# Nanobody substitutions against a nuclear transport factor 2 family protein

The target was a nuclear transport factor 2 family protein from Emcibacter.

Target sequence: MTIMTDKNLTETLVALEHRLLEAGATACAATFAELLHDDFVEIGKSGRRFVKSDFPEALSGPAPAVSLSDPELRPVTDTLALLLYTTTVTGRDGHIASQARRSSLWQLTDGRWQMIFHQGTPAGIT

Starting nanobody (VHH), numbered sequentially along the chain: QVQLVESGGGLVQVGGSLRLSCVVSGSDSNLPLMGWYRQAPGKRREMVADILSDGTAFYAGSVKGRFTISRDNAKKTSYLQMNNVKPEDTGVYYCRLINYKIYWGQGTQVTVSS

Co-folded model of the target and the binder:
Amino acid sequence: MTIMTDKNLTETLVALEHRLLEAGATACAATFAELLHDDFVEIGKSGRRFVKSDFPEALSGPAPAVSLSDPELRPVTDTLALLLYTTTVTGRDGHIASQARRSSLWQLTDGRWQMIFHQGTPAGIT
Amino acid sequence: QVQLVESGGGLVQVGGSLRLSCVVSGSDSNLPLMGWYRQAPGKRREMVADILSDGTAFYAGSVKGRFTISRDNAKKTSYLQMNNVKPEDTGVYYCRLINYKIYWGQGTQVTVSS
Repeated sequence: MTIMTDKNLTETLVALEHRLLEAGATACAATFAELLHDDFVEIGKSGRRFVKSDFPEALSGPAPAVSLSDPELRPVTDTLALLLYTTTVTGRDGHIASQARRSSLWQLTDGRWQMIFHQGTPAGIT
Repeated sequence: QVQLVESGGGLVQVGGSLRLSCVVSGSDSNLPLMGWYRQAPGKRREMVADILSDGTAFYAGSVKGRFTISRDNAKKTSYLQMNNVKPEDTGVYYCRLINYKIYWGQGTQVTVSS
């Protein structure tokens, strides 16, 4: 039995966050079906509430360049982890268009990590 | 510096098989998500398969049942077994690693001939 360290879990969950970002850009429904828990809830930067069945359709449209930085894992239980990070959207001109502070709750369910909650908060870049 | 080196590309007949390999060097991470993408001339780069460090795999619908991704964690290597290849599988295949950043290999050409 392999025990996953906090570093290894952080890397895994960050990789899954990247996969979800790419799935939004390409409208890949299968990725959302696999990585979102059935009880998933998101509170968007606008304050709007989304559930699993809203994805990927809620993300339709041209995908901006998004990068993820400053990840921080906070284990809550053996099966529940909070991941904190920052996203930066870069416009076509190469300038930063927006930033958001993000939090995700990831739950280990039936041997798989699934996102059960996500919230984005606009950062201080106008 | 992290390097991803693909190998195993080449010419393969329709219905045949080919195995791609990607070796990762210069990383001290657990290589949490390795994958393969492909790009045909004039098309966008598309996902083919991804695999987590525990062996959990994800596939594009167009290759499911025909391609198998696997990995050897001790060798820091991922493999893409391509079976029953079709002309649509022709393209440059790129190895990808995600940990805290996204890393790409330089690509290996796969050409499916009739």

Every structure and outcome described here was computed, so changes in affinity are predictions and not measurements.

1. With S29D, in CDR1 of the nanobody, predicted affinity fell. The starting design had no reliable binding pose, and replacing this small hydroxyl side chain with a carboxylate did not produce one. There were therefore no contacts to explain the decline, and the starting design remained the baseline.

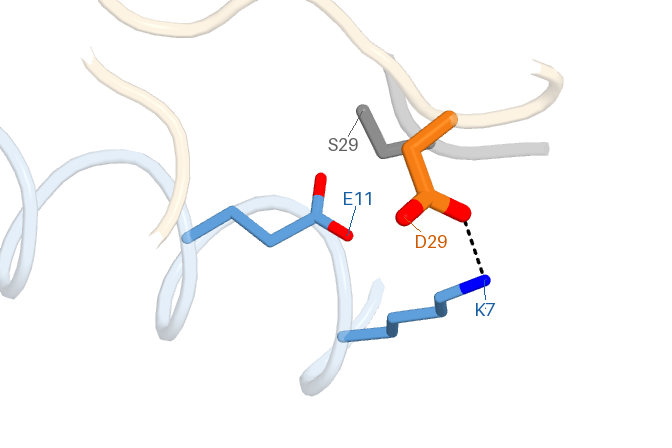
S29D is shown with target K7 and E11, with the old side chain in gray, the new one in orange and the target's residues in blue. Dashes in these pictures mark polar contacts in a single prediction; some don't hold up in repeat predictions, and the text doesn't count them.

2. S29E also lowered predicted affinity. Glutamate carries the same charge as aspartate on a longer side chain, and the pose was again uncertain. Negative charge may have been unfavorable here at either length, but no contact showed why. Serine was kept.

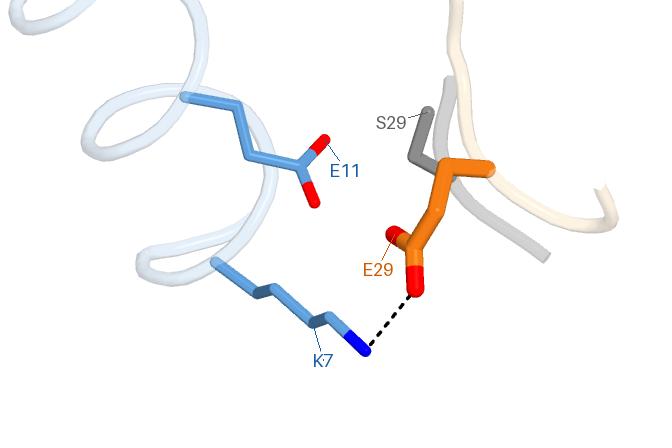
S29E is shown with target K7 and E11.

3. Predicted affinity rose with Y100M, in CDR3, and the nanobody now took up a well-defined position. M100 lay against P71 in a target loop, while its backbone formed a hydrogen bond to H18 on a target helix. Methionine is nonpolar and flexible, so it may have fitted beside the proline more easily than a rigid tyrosine ring. This mutant became the baseline.

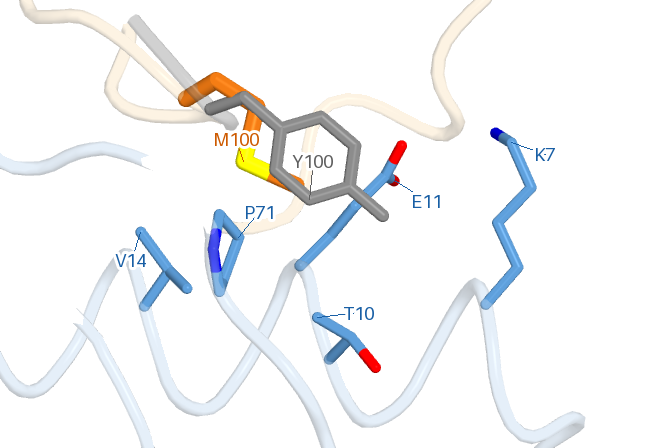
Y100M is shown with target K7, T10, E11, V14 and P71.

4. I98Q, also in CDR3, brought a fall in predicted affinity. I98 had rested on target A15 and H18, and with glutamine in its place the pose became unreliable. A polar amide is costly to bury without hydrogen-bond partners, and it was probably a poor cover for the methyl group of A15. Isoleucine stayed.

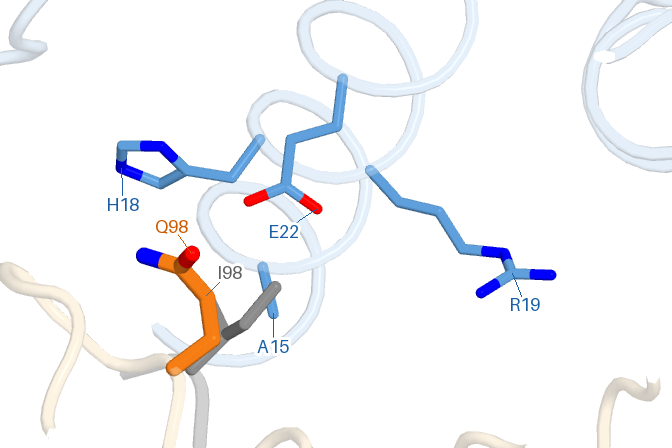
I98Q is shown with target A15, H18, R19 and E22.

5. K101S left predicted affinity essentially unchanged. This CDR3 lysine had only grazed target H18, and serine made no consistent contact with the target. Neither the length nor the charge of the lysine appeared to contribute much. The baseline kept K101.

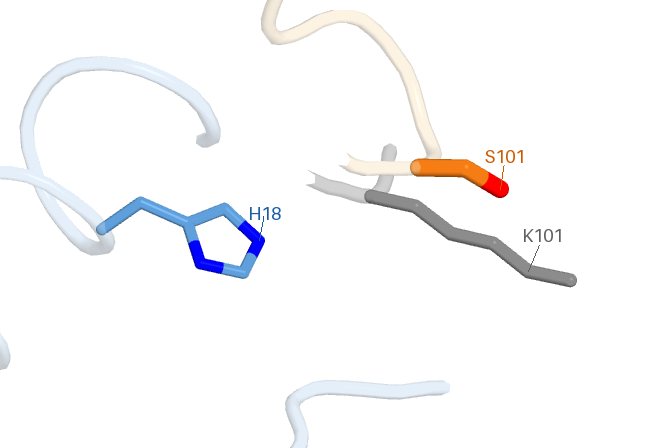
K101S is shown with target H18.

6. With R96N, in CDR3, predicted affinity rose sharply. R96 had formed a salt bridge with target E22, whereas N96 had no lasting contact, and the hydrogen bond from nanobody Y37 to E22 disappeared too. Elsewhere, nanobody D50 and I98 came to lie against target R19, and nanobody L52 against target T12.

The benefit thus seemed indirect. Removing a long, positive side chain may have let the nanobody settle around R19, which is itself long and positive. A salt bridge can be worth giving up if the neighboring residues then fit better. The new baseline was Y100M+R96N.

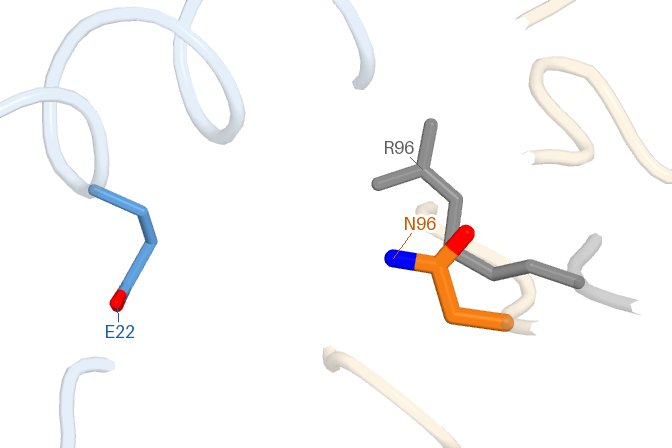
R96N is shown with target E22.

7. I102L made little difference to predicted affinity. In CDR3, I102 had touched both H18 and E22 of the target, while leucine touched only E22. The two side chains are isomers with similar nonpolar character, which may explain why the exchange was tolerated. I102 was retained.

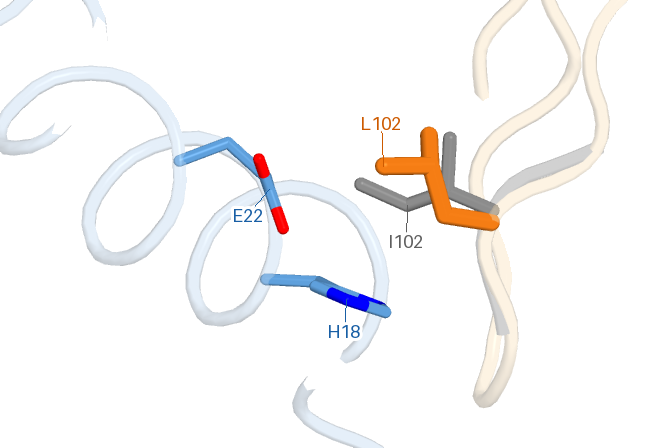
I102L is shown with target H18 and E22.

8. Predicted affinity fell steeply with I98N. In this baseline, I98 spanned target A15, H18 and R19, but asparagine reached only A15 and H18. The surroundings of R19 also changed: it gained a hydrogen bond from nanobody Y37 and a contact with nanobody M47, and lost its contact with nanobody F58. The new interactions did not make up the loss. As with glutamine, an amide seemed a poor replacement for hydrocarbon here, and the substitution was dropped.

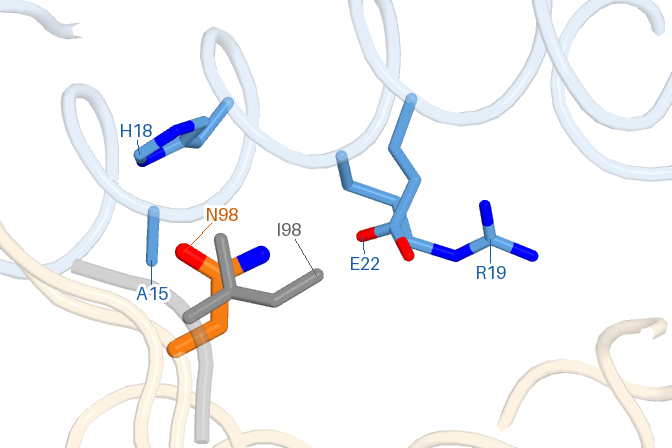
I98N is shown with target A15, H18, R19 and E22.

9. D50Y, in CDR2, caused a large fall in predicted affinity. D50 had lain against target R19 and formed a salt bridge with it, and the mutant had no dependable pose. Tyrosine removed the complementary charge and added bulk, either of which could have been responsible. The baseline was unchanged.

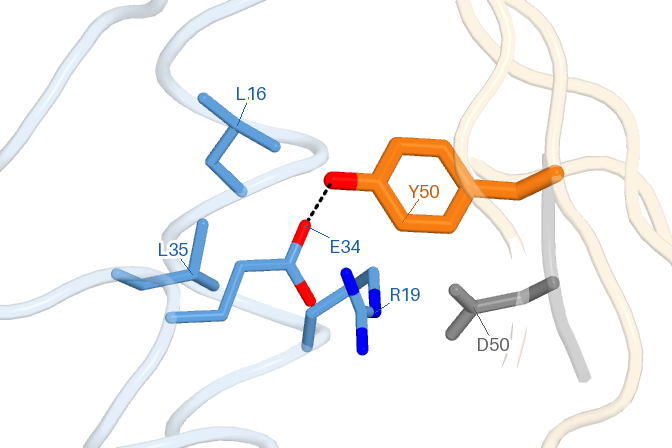
D50Y is shown with target L16, R19, E34 and L35.

10. For I98V, predicted affinity again fell a long way. Valine kept the contacts with target A15 and H18 but missed R19. Nanobody M100 also lost a backbone-to-backbone hydrogen bond with L68 on a target strand, while nanobody N30 gained a hydrogen bond to target E11. Valine is isoleucine less one carbon, so nonpolar character alone was evidently insufficient. Together with the two amides, it suggested that this position needed both hydrophobicity and reach. I98 stayed.

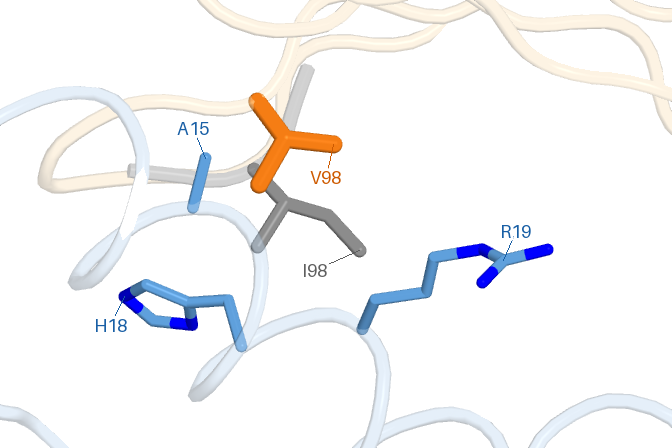
I98V is shown with target A15, H18 and R19.

11. D50G sent predicted affinity far below the baseline. The side chain that had paired with target R19 was gone, and the nanobody could no longer be placed reliably. Glycine adds no bulk, so crowding could not account for both mutants at this position. Loss of the salt bridge was the simplest shared explanation, and D50 was kept.

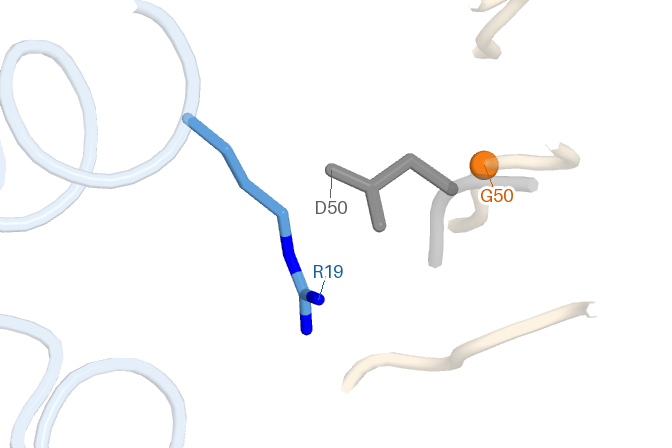
D50G is shown with target R19.

12. A large fall in predicted affinity followed L33Y, in CDR1. L33 had sat against target A15 and R19, and with tyrosine no clear pose emerged. Leucine can cover both an alanine methyl group and the hydrocarbon stem of an arginine, whereas the longer, flat ring probably did not fit that space. The mutant was set aside.

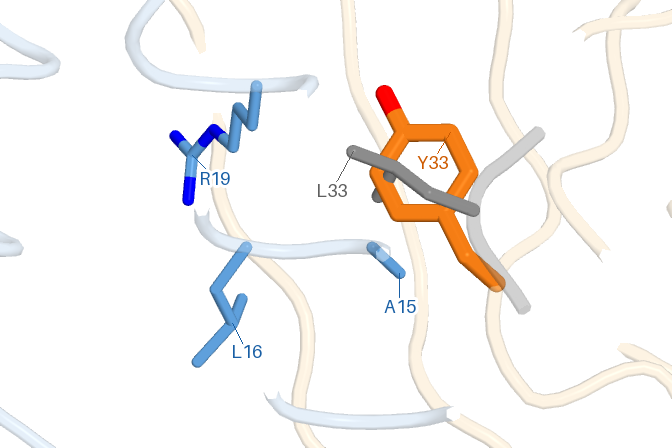
L33Y is shown with target A15, L16 and R19.

13. With P32W, next door in CDR1, predicted affinity fell heavily. P32 had nestled against E11 and A15 on the target helix, and the tryptophan mutant lacked a settled pose. Proline is compact and restrains the backbone, so added bulk, a looser loop or both may have been the cause. Proline remained.

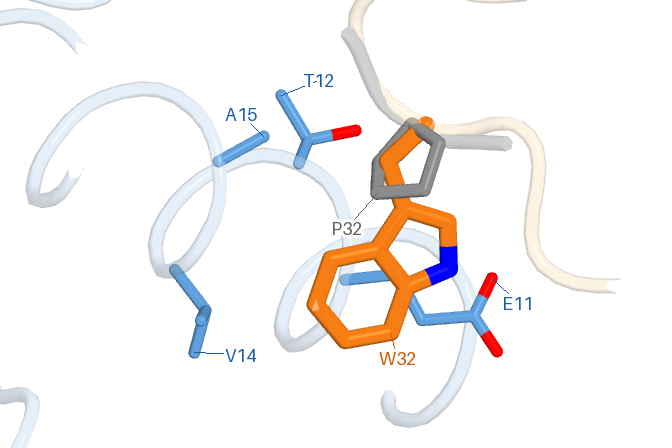
P32W is shown with target E11, T12, V14 and A15.

14. I102Y lowered predicted affinity greatly. Tyrosine kept the contact with target H18 and added a hydrogen bond to its backbone, but lost the contact with target E22 that isoleucine and leucine had both made. Nanobody N99 also lost its backbone hydrogen bond to H18, and nanobody M100 lost both its packing and its backbone pairing with target L68. The ring appeared to have gained its hydrogen bond at the expense of the rest of CDR3. The baseline kept I102.

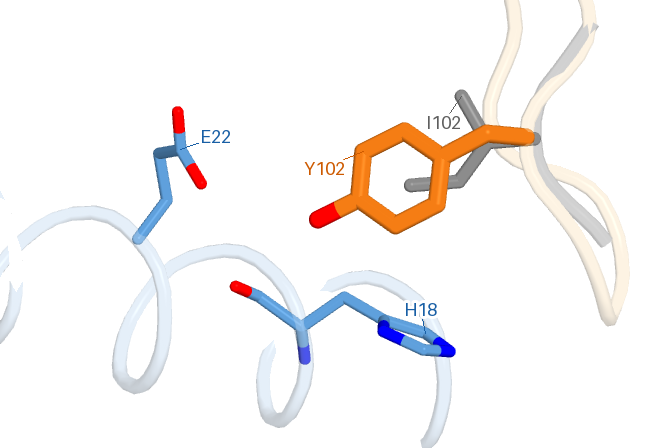
I102Y is shown with target H18 and E22, with the old binder superposed on the new pose.

15. Predicted affinity fell markedly with L33I. Isoleucine still touched target A15 and R19 and added L16. However, nanobody L52 lost target T12, nanobody I98 lost target R19, and the backbone of nanobody N99 lost its hydrogen bond to target H18. Isoleucine branches closer to the backbone than leucine, which may have shifted the nanobody on the helix. With the tyrosine result, this pointed to a strict shape requirement, and L33 stayed.

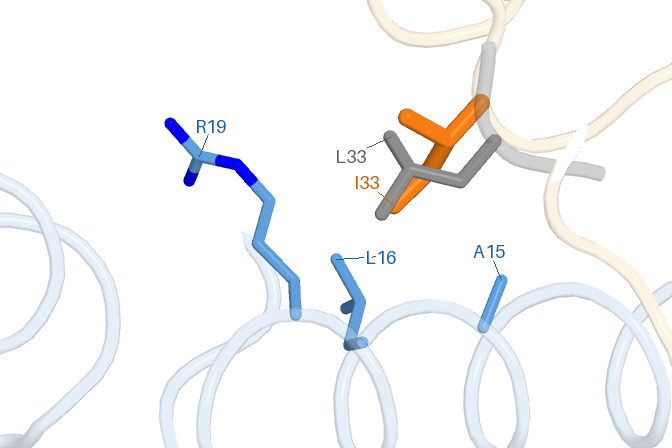
L33I is shown with target A15, L16 and R19.

16. F58W, in CDR2, raised predicted affinity. F58 had contacted target R19, E34 and L35. Tryptophan kept E34 and L35, gave up R19 and formed a hydrogen bond to T31 on the same helical stretch as E34. Nanobody Y37 gained a hydrogen bond to R19, while nanobody M100 lost its backbone pairing with target L68. The indole probably helped by offering an NH donor, which phenylalanine lacks, while preserving aromatic packing. This mutant became the baseline.

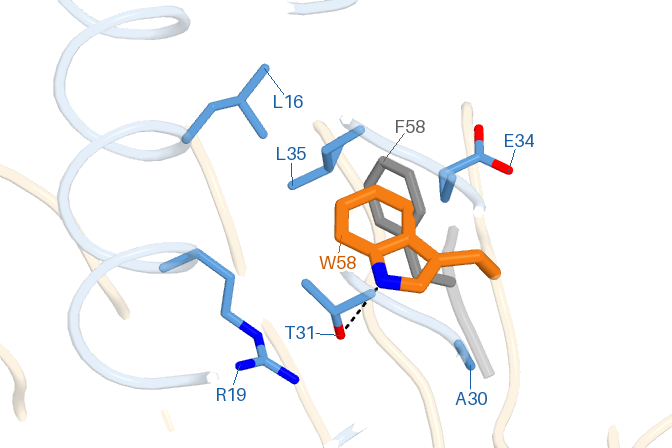
F58W is shown with target L16, R19, A30, T31, E34 and L35.

The best design overall was Y100M+R96N+F58W. Its predicted affinity was far above that of the starting nanobody, and its interface was modelled with confidence.

Final sequence: QVQLVESGGGLVQVGGSLRLSCVVSGSDSNLPLMGWYRQAPGKRREMVADILSDGTAWYAGSVKGRFTISRDNAKKTSYLQMNNVKPEDTGVYYCNLINMKIYWGQGTQVTVSS

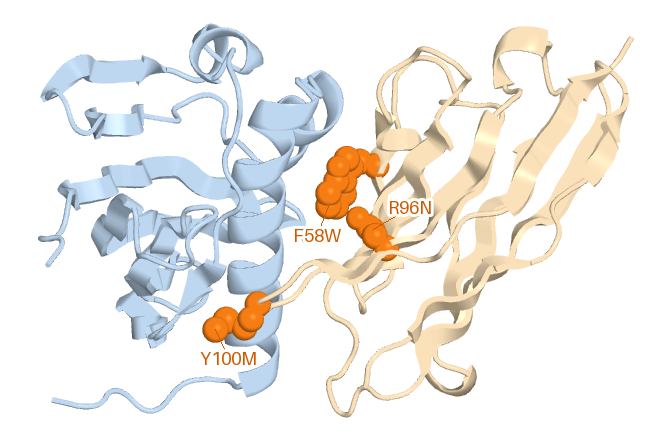
The whole final complex is shown with the target in pale blue, the binder in pale orange and the side chains that differ from the start as orange spheres.

The predictions favored a binder that fitted closely along the target helix bearing A15, H18 and R19. At target R19, they favored a carboxylate at nanobody position 50, flanked by the aliphatic side chains of L33 and I98, with a hydrogen bond from framework Y37 in the final model. Compact P32 suited target E11 and A15. In CDR3, flexible, nonpolar M100 suited target V14, S69 and P71, while the backbones of N99 and M100 bonded to target H18. Position 102 accepted isoleucine or leucine against target E22, and neutral asparagine was preferred to arginine at 96. At position 58, an aromatic hydrogen-bond donor suited target T31, E34 and L35.

The predictions disfavored large rings at nanobody positions 32, 33 and 102, loss of the acid at 50, and amides or a shorter side chain at 98. Acids at 29 also fared poorly, although they were tried only before a pose was established. Even conservative substitutions were costly at 33 and 98, and a new contact was no sign of higher predicted affinity when the surrounding fit was disturbed.